The starting design is a 70-residue minibinder with two helices, modelled against an EspA-like secreted protein from Succinivibrio. All structures and binding effects described here are computed predictions, not experimental findings.

Target: MSVTGISTSSINAIKGTEFEGMSIQMMAAMVMLEVGATKKKEAEMKISDMKAQNDKAKALNNLLDRMNAELGKYTKDEDKDKEGRGEILKKYATEAKGLGVDTSGWTIEVTIPGTSQKAVCGCNKSAEQVRAIASSIQHMAENCNSDNQTQMVKLQDFMGQYNSFVSGASDQIKNANQILQGLAKN

Starting design: SKLEQIKKLRLAMLKYYLQPLQDILEIYELIVKVMASNEVDSKFAKEIEKLLENYRKEIAKVEKAIKKEQ

Computed backbone of the complex, before any changes:
């Protein structure tokens, strides 16, 4: 049975020699190292996903901070301020959508009078509606962080298993090397 | 010669011993980077830094042994 992706050059070097009895130990170690290489890739994928979620949470919080700073100008005068809030939502709608925010109702497409062309306008919002939008973005960022905490626990458990595989393979290789060192002295 | 065959096998085994140490170190370094960009528990971070130090020391020992066999 051939194990794909494992070099057999060291195992083949001892076949037919007086050291052939060690080939089984080396093959077992090579299989364990191949399993370890697969586990390394899985860990890298988990870490990459966690980094992406962390970056998303940071981007959402940065977006929220900038939006709140501008929307803060318009939270007291409900009827007077609706157009200002719409313009702010229009300003940030594309960025928010790219981060996965549901921007339905942030903008509306209208036909430019006297033409067939369309323009995008910000939708007027109450202070309560803007607070709900801000709260939604904050909860998205919190969910990214909560997902990362869950993934970190799973990664810690996975790393325990990975250490066990690597330690087993390393111990077998180390023991074989000690035997060879003893043989070289005799 | 028998001695030359033994030396070649020892070199190969040392390189195979080095590989899992390097792989584990790389993964823990990546975990530390993710933790640094998150406010992760400092006790866990200290445990990983201790593990990193131990793996680096063992890697240095193996690398020295490989150079000696070459």
């Amino acid at each position: 049975m051939s194990v794909t992706g494992i070099s057999t050059s060291s195992i083949n070097a001892i076949k037919g020699t007086e050291f052939e009895g060690m080939s089984i130990q080396m093959m077992a170690a090579m299989v364990m190292l191949e399993v370890g290489a697969t586990k390394k890739k899985e860990a890298e994928m988990k870490i990459s996903d966690m980094k992406a979620q962390n970056d998303k949470a940071k981007a959402l919080n940065n977006l929220l901070d900038r939006m709140n700073a501008e929307l803060g100008k318009y939270t007291k005068d409900e009827d007077k301020d609706k157009e200002g809030r719409g313009e702010i939502l229009k300003k940030y709608a594309t960025e928010a959508k790219g981060l996965g925010v549901d921007t339905s109702g942030w903008t509306i497409e209208v036909t430019i009078p006297g033409t067939s062309q369309k323009a995008v306008c910000g939708c007027n919002k109450s202070a309560e509606q803007v607070r709900a939008i801000a709260s939604s973005i904050q909860h998205m960022a919190e969910n990214c962080n909560s997902d990362n905490q869950t993934q970190m626990v799973k990664l810690q458990d996975f790393m325990g298993q990975y250490n066990s595989f690597v330690s087993g393979a390393s111990d077998q290789i180390k023991n074989a090397n000690q035997i060879l060192q003893g043989l070289a002295k005799n | 010669s028998k001695l030359e065959q033994i030396k070649k096998l020892r070199l190969a085994m040392l390189k195979y011993y080095l590989q899992p140490l390097q792989d584990i170190l790389e993964i823990y370094e990546l975990i530390v980077k993710v933790m640094a960009s998150n406010e992760v528990d400092s006790k866990f971070a200290k445990e990983i830094e201790k593990l990193l130090e131990n793996y680096r020391k063992e890697i240095a020992k193996v690398e020295k042994a490989i150079k000696k066999e070459q």

The binder's first helix lies along the target's helices and makes most of the contacts, from target Phe19 and Leu180 at one end, past Lys40, to Asn54 at the other. The second helix contributes binder Phe44 and Tyr55. Each mutant is built on the best binder so far, called the reference, and compared with it.

## Mutant 1: I6A and S37Q

Binder Ile6 nestles against target Phe19, Leu183 and Ala184, while Ser37 hydrogen-bonds to target Asn54. The prediction for I6A with S37Q is a large loss in affinity. No reliable bound structure emerges. Alanine may leave a hydrophobic gap, though either mutation could be responsible.

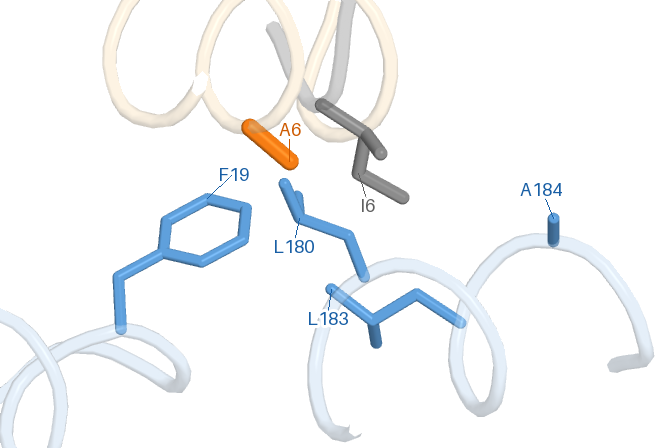
I6A beside target Phe19, Leu183 and Ala184, with the old side chain gray, the new one orange and target residues blue. Throughout, dashed lines are the polar contacts of just the one model drawn; only those that persist from model to model count as bonds in the text.

## Mutant 2: Y16M and V34P

Binder Tyr16 rests on target Met26 and Leu33, and Val34 grazes the target around Met50. Y16M with V34P is expected to lower affinity sharply. The binder's placement becomes uncertain. Proline could disrupt the helix, and losing the aromatic ring may also matter.

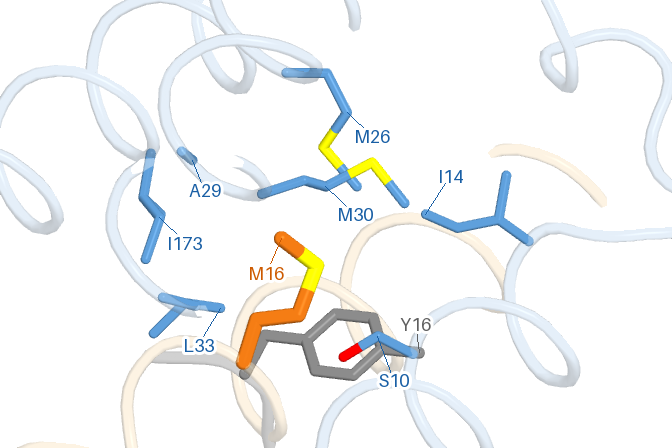
Y16M near target Met26, Ala29 and Leu33.

## Mutant 3: A12Y and F44L

Binder Ala12 has no lasting target contact, while Phe44 touches target Gln156. With A12Y and F44L, the predicted grip is looser than before. No dependable complex shows whether added bulk or the missing ring is to blame.

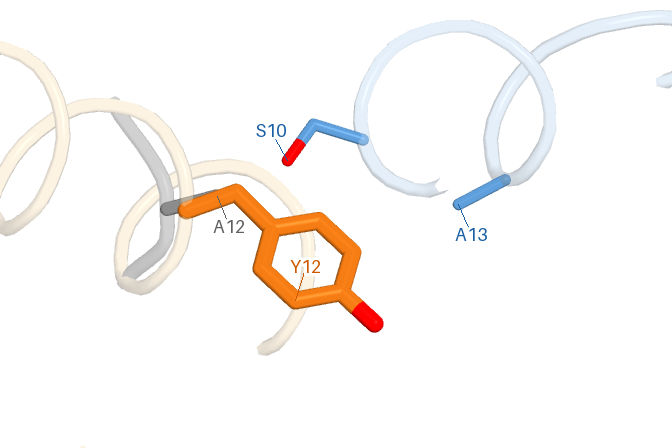
A12Y near target Ser10 and Ala13.

## Mutant 4: R10Y and D23E

Binder Arg10 hydrogen-bonds to target Asn177 and lies against Leu180 and Gln181. Binder Asp23 forms a salt bridge with target Lys40. Grafting R10Y and D23E onto the reference greatly loosens its predicted grip. The new contacts are unresolved, and both polar interactions are suspects.

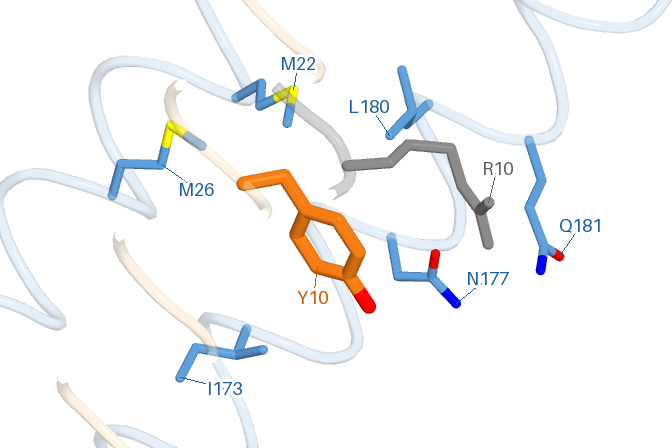
R10Y near target Asn177, Leu180 and Gln181.

## Mutant 5: P20Q and D23K

Binder Pro20 meets target Leu33 and Val166, a turn from the Asp23 salt bridge. For P20Q with D23K, the computed result is a loss in affinity. The pose is uncertain, but a lysine facing target Lys40 plausibly turns attraction into repulsion.

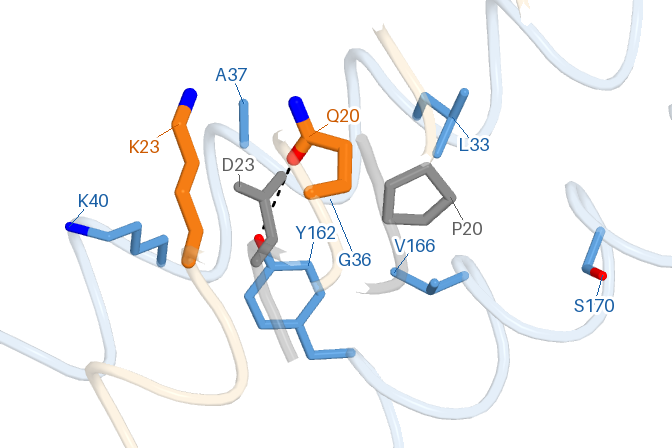
P20Q and D23K near target Leu33, Lys40 and Val166.

## Mutant 6: I6E

This time binder Ile6, which contacts target Phe19, Leu183 and Ala184, changes alone. I6E is expected to lower affinity greatly. No trustworthy pose results, probably because burying a charge in this hydrophobic patch is costly.

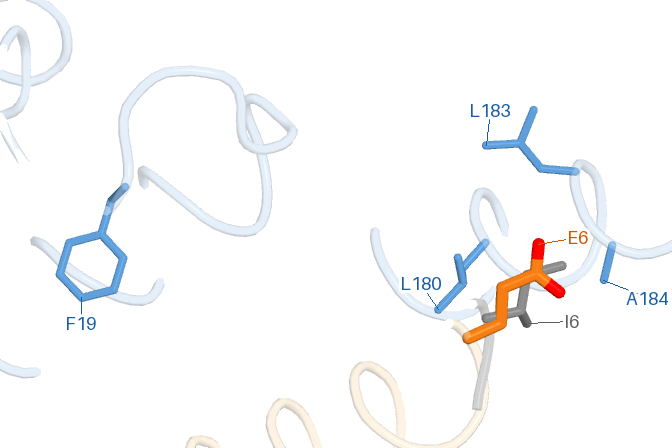
I6E near target Phe19, Leu183 and Ala184.

## Mutant 7: L52I

Binder Leu52, on the second helix, makes no steady contact with the target. The L52I mutant's predicted grip is much tighter than before, and it becomes the reference. Isoleucine has no steady target contact either, and binder Tyr28 loses its hydrogen bond to target Asn163. The contacts do not explain the gain, which might reflect how the binder's helices fit together.

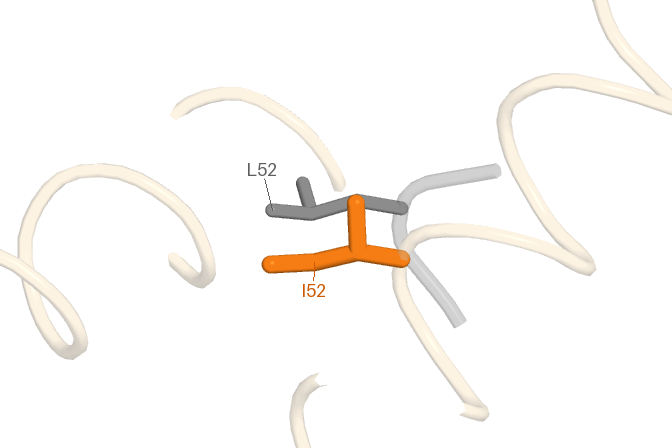
L52I, with no target residue close enough to draw.

## Mutant 8: L9I and F44Y

Binder Leu9 sits among target Ile14, Phe19, Met26 and Leu180, while Phe44 meets target Met152 and Gln156. Adding L9I and F44Y improves the modelled grip, so both join L52I in the reference.

Ile9 keeps its partners except Met26, and Tyr44 keeps both. Binder Lys2 gains a hydrogen bond to the backbone of target Leu183, and binder Gln5 reaches target Phe19, while binder Leu3, Arg10 and Leu14 shed contacts. This end of the helix may settle differently, but neither mutation can be credited alone.

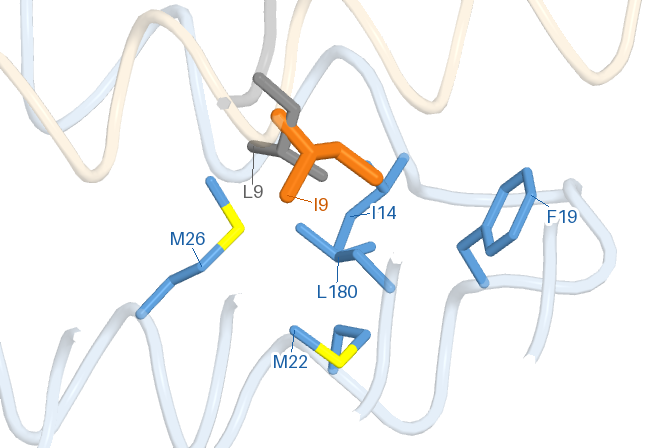
L9I near target Ile14, Phe19, Met26 and Leu180.

## Mutant 9: L3A and D23K

Binder Leu3 now lacks a steady partner, and Asp23 still pairs with target Lys40. The prediction for L3A with D23K is a large loss in affinity. The binder cannot be placed reliably, and charge repulsion is again a likely contributor.

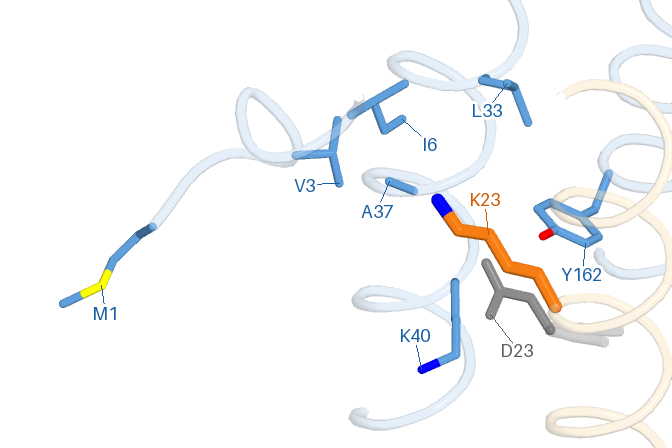
D23K near target Lys40 and Tyr162.

## Mutant 10: D23E and I24V

Next to the Asp23 salt bridge, binder Ile24 fits against target Met159, Tyr162, Asn163 and Val166. D23E with I24V is expected to lower affinity steeply. No clear pose emerges. Both mutations preserve chemical character, which suggests that side-chain length matters here.

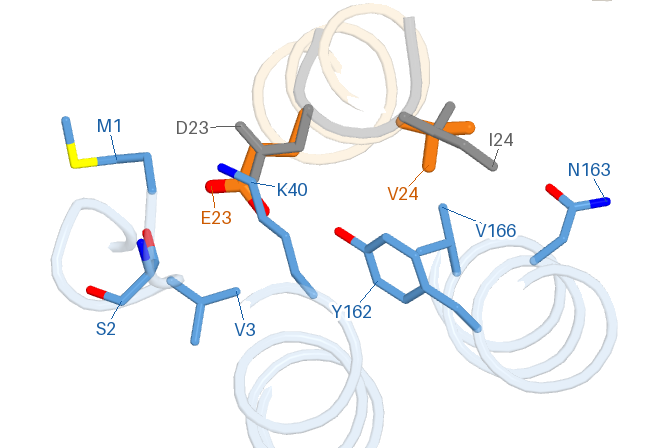
I24V and D23E near target Lys40, Tyr162, Asn163 and Val166.

## Mutant 11: I24F and N38L

Binder Ile24 occupies that same patch, and Asn38 hydrogen-bonds to target Asn54. With I24F and N38L, the computed grip is far looser. The bound geometry is uncertain. Phenylalanine may crowd the site, and leucine's side chain cannot hydrogen-bond.

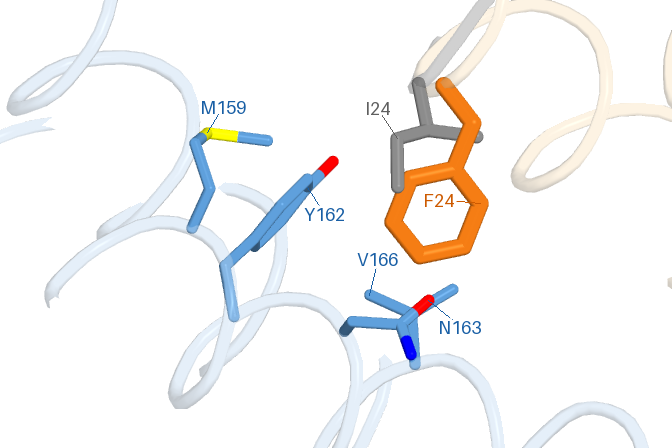
I24F near target Met159, Tyr162, Asn163 and Val166.

## Mutant 12: Y17Q and E26D

Binder Tyr17 hydrogen-bonds to target Ser170 and touches Ile173. Binder Glu26 pairs with target Lys40 but lies near the like-charged Glu44. Grafting on Y17Q and E26D leaves the predicted grip about unchanged, and neither is kept.

Gln17 reproduces tyrosine's contacts, Asp26 only brushes Lys40, and binder Lys2 and Arg10 lose hydrogen bonds. The ring and this salt bridge seem dispensable, unless opposing effects cancel.

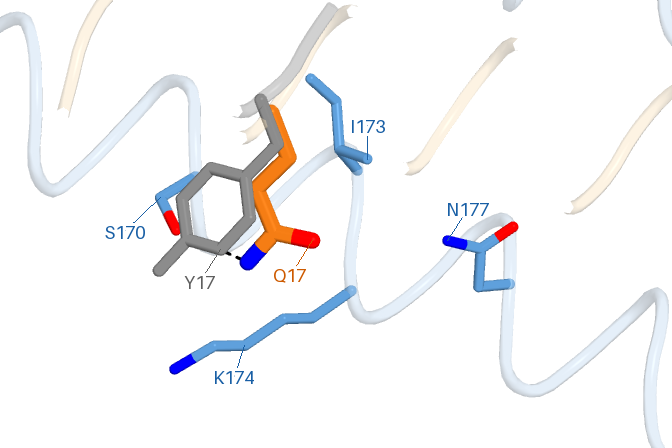
Y17Q near target Ser170 and Ile173.

## Mutant 13: I27E and K43Y

Binder Ile27 tucks among target Lys40, Ala43, Glu44 and Met159, while binder Lys43 has no regular partner. The computed result for I27E with K43Y is a large loss in affinity. No convincing complex forms, perhaps because the new glutamate would be partly buried beside target Glu44.

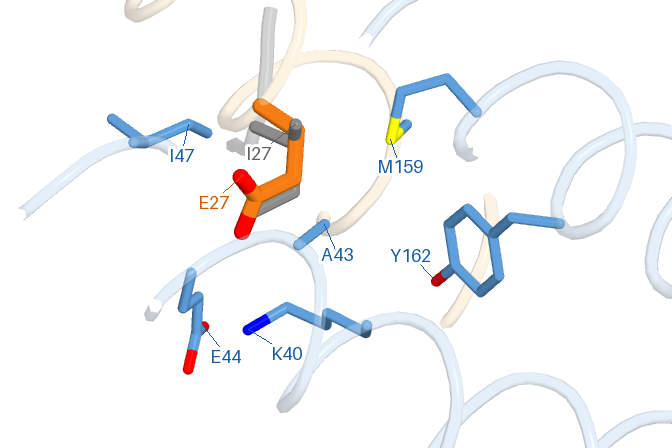
I27E near target Lys40, Ala43, Glu44 and Met159.

## Mutant 14: P20K and L30M

Binder Pro20 touches target Leu33, and Leu30 leans on target Ile47. P20K with L30M is expected to lower affinity substantially. The new contacts cannot be assigned, though lysine may be a poor match for its nonpolar surroundings.

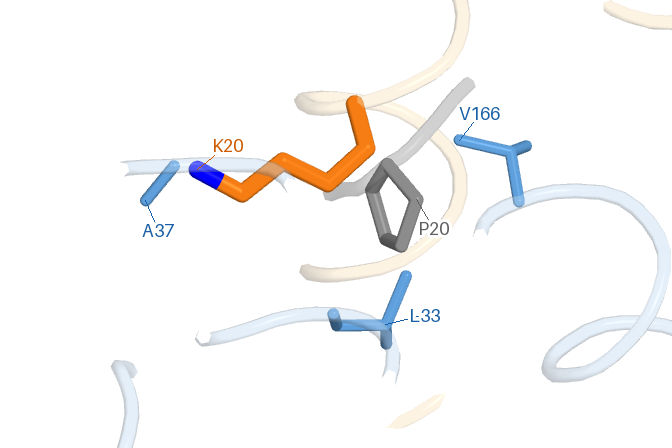
P20K near target Leu33, Ala37 and Val166.

## Mutant 15: Q5R and D23E

Binder Gln5 lies against target Phe19, and Asp23 bridges to target Lys40. With Q5R and D23E, the predicted grip is much looser.

Arg5 trades Phe19 for a hydrogen bond to the backbone of target Ala13. Glu23 still touches Lys40, but the salt bridge is gone. An extra methylene may misplace the charge, which would fit every D23E mutant so far, although each carries a second mutation.

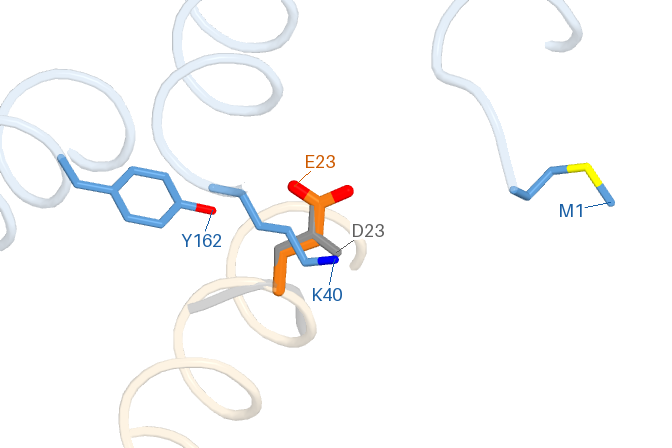
D23E near target Met1, Lys40 and Tyr162.

## Mutant 16: M13V

Binder Met13 contacts target Met26, Ala29 and Ile173. Putting M13V into the reference leaves its modelled grip about the same, so methionine stays. Valine meets target Gln25 and Met26. Elsewhere, binder Glu58 gains a salt bridge to target Lys174, while binder Lys2 and Gln5 lose contacts. These shifts may offset one another.

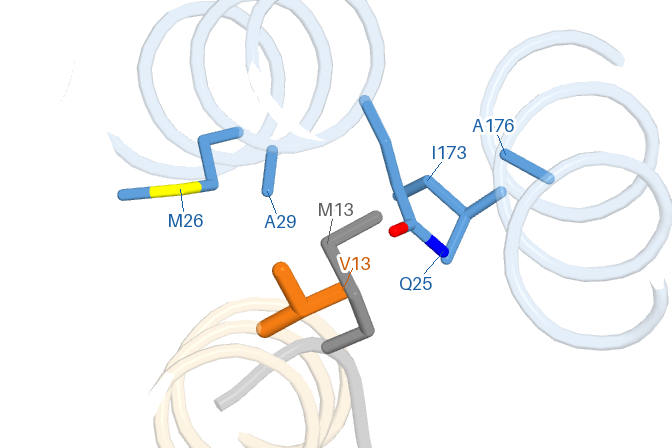
M13V near target Gln25, Met26, Ala29 and Ile173.

## Mutant 17: R10E

Binder Arg10 hydrogen-bonds to target Asn177 and rests on Leu180. The prediction for R10E is essentially no change in affinity, and it is not carried forward. Glutamate keeps the Leu180 contact but loses the hydrogen bond, while binder Tyr28 regains its bond to target Asn163. A positive charge appears unnecessary here.

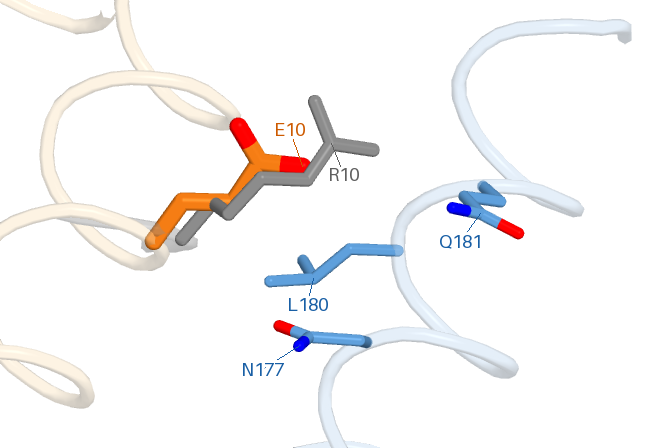
R10E near target Asn177, Leu180 and Gln181.

## Mutant 18: M13L and V34L

Binder Met13 sits against target Met26, Ala29 and Ile173, while Val34 only skims target Ile47 and Asn54. M13L with V34L is expected to raise affinity, and this mutant becomes the reference.

Leu13 now contacts the target's Ile6, in a loop, and Leu34 reaches target Met50 and Lys51. Binder Tyr28 also recovers its hydrogen bond to target Asn163. Leucine may fill space that Val34 leaves open, but the two mutations' effects cannot be separated.

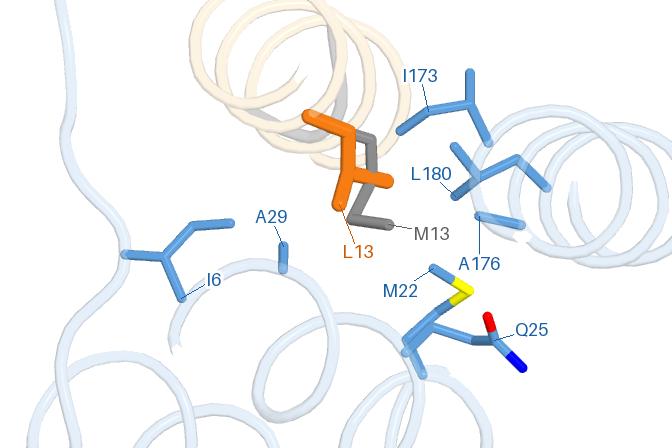
M13L near target Ile6, Ala29 and Ile173.

## What this target wants

The best design overall carries L9I, M13L, V34L, F44Y and L52I. It is predicted to bind far better than the start, with a confidently modelled interface.

Final design: SKLEQIKKIRLALLKYYLQPLQDILEIYELIVKLMASNEVDSKYAKEIEKLIENYRKEIAKVEKAIKKEQ

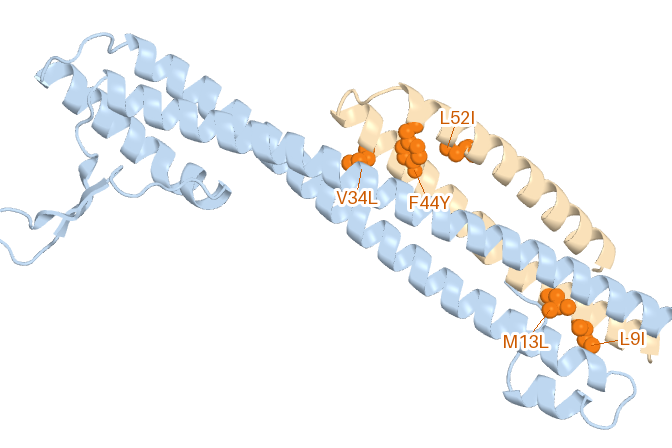
The whole final complex, with the target pale blue, the binder pale orange and side chains that differ from the start as orange spheres.

The predictions favor a long hydrophobic stripe on the binder's first helix. Ile6 and Ile9 cover target Phe19 and Leu180. Binder Ile24, Ile27 and Ile31 gather around target Met159, Tyr16 lies on target Leu33, and Leu30 and Leu34 extend the stripe to target Ile47 and Met50.

Among polar contacts, they favor a short acid at binder position 23 facing target Lys40. Every mutant that replaces this aspartate fares worse, although none changes it alone. The best design also keeps hydrogen bonds from Tyr28 and Tyr55 to target Asn163, and from Asn38 to target Asn54. Binder positions 10, 13, 17 and 26 allow some variation, and isoleucine is favored at 52 despite having no steady target contact.

The clearest thing to avoid is a negative charge at binder position 6. Paired mutations also argue, less directly, against charge at 20 or 27, resizing Ile24, and proline at 34.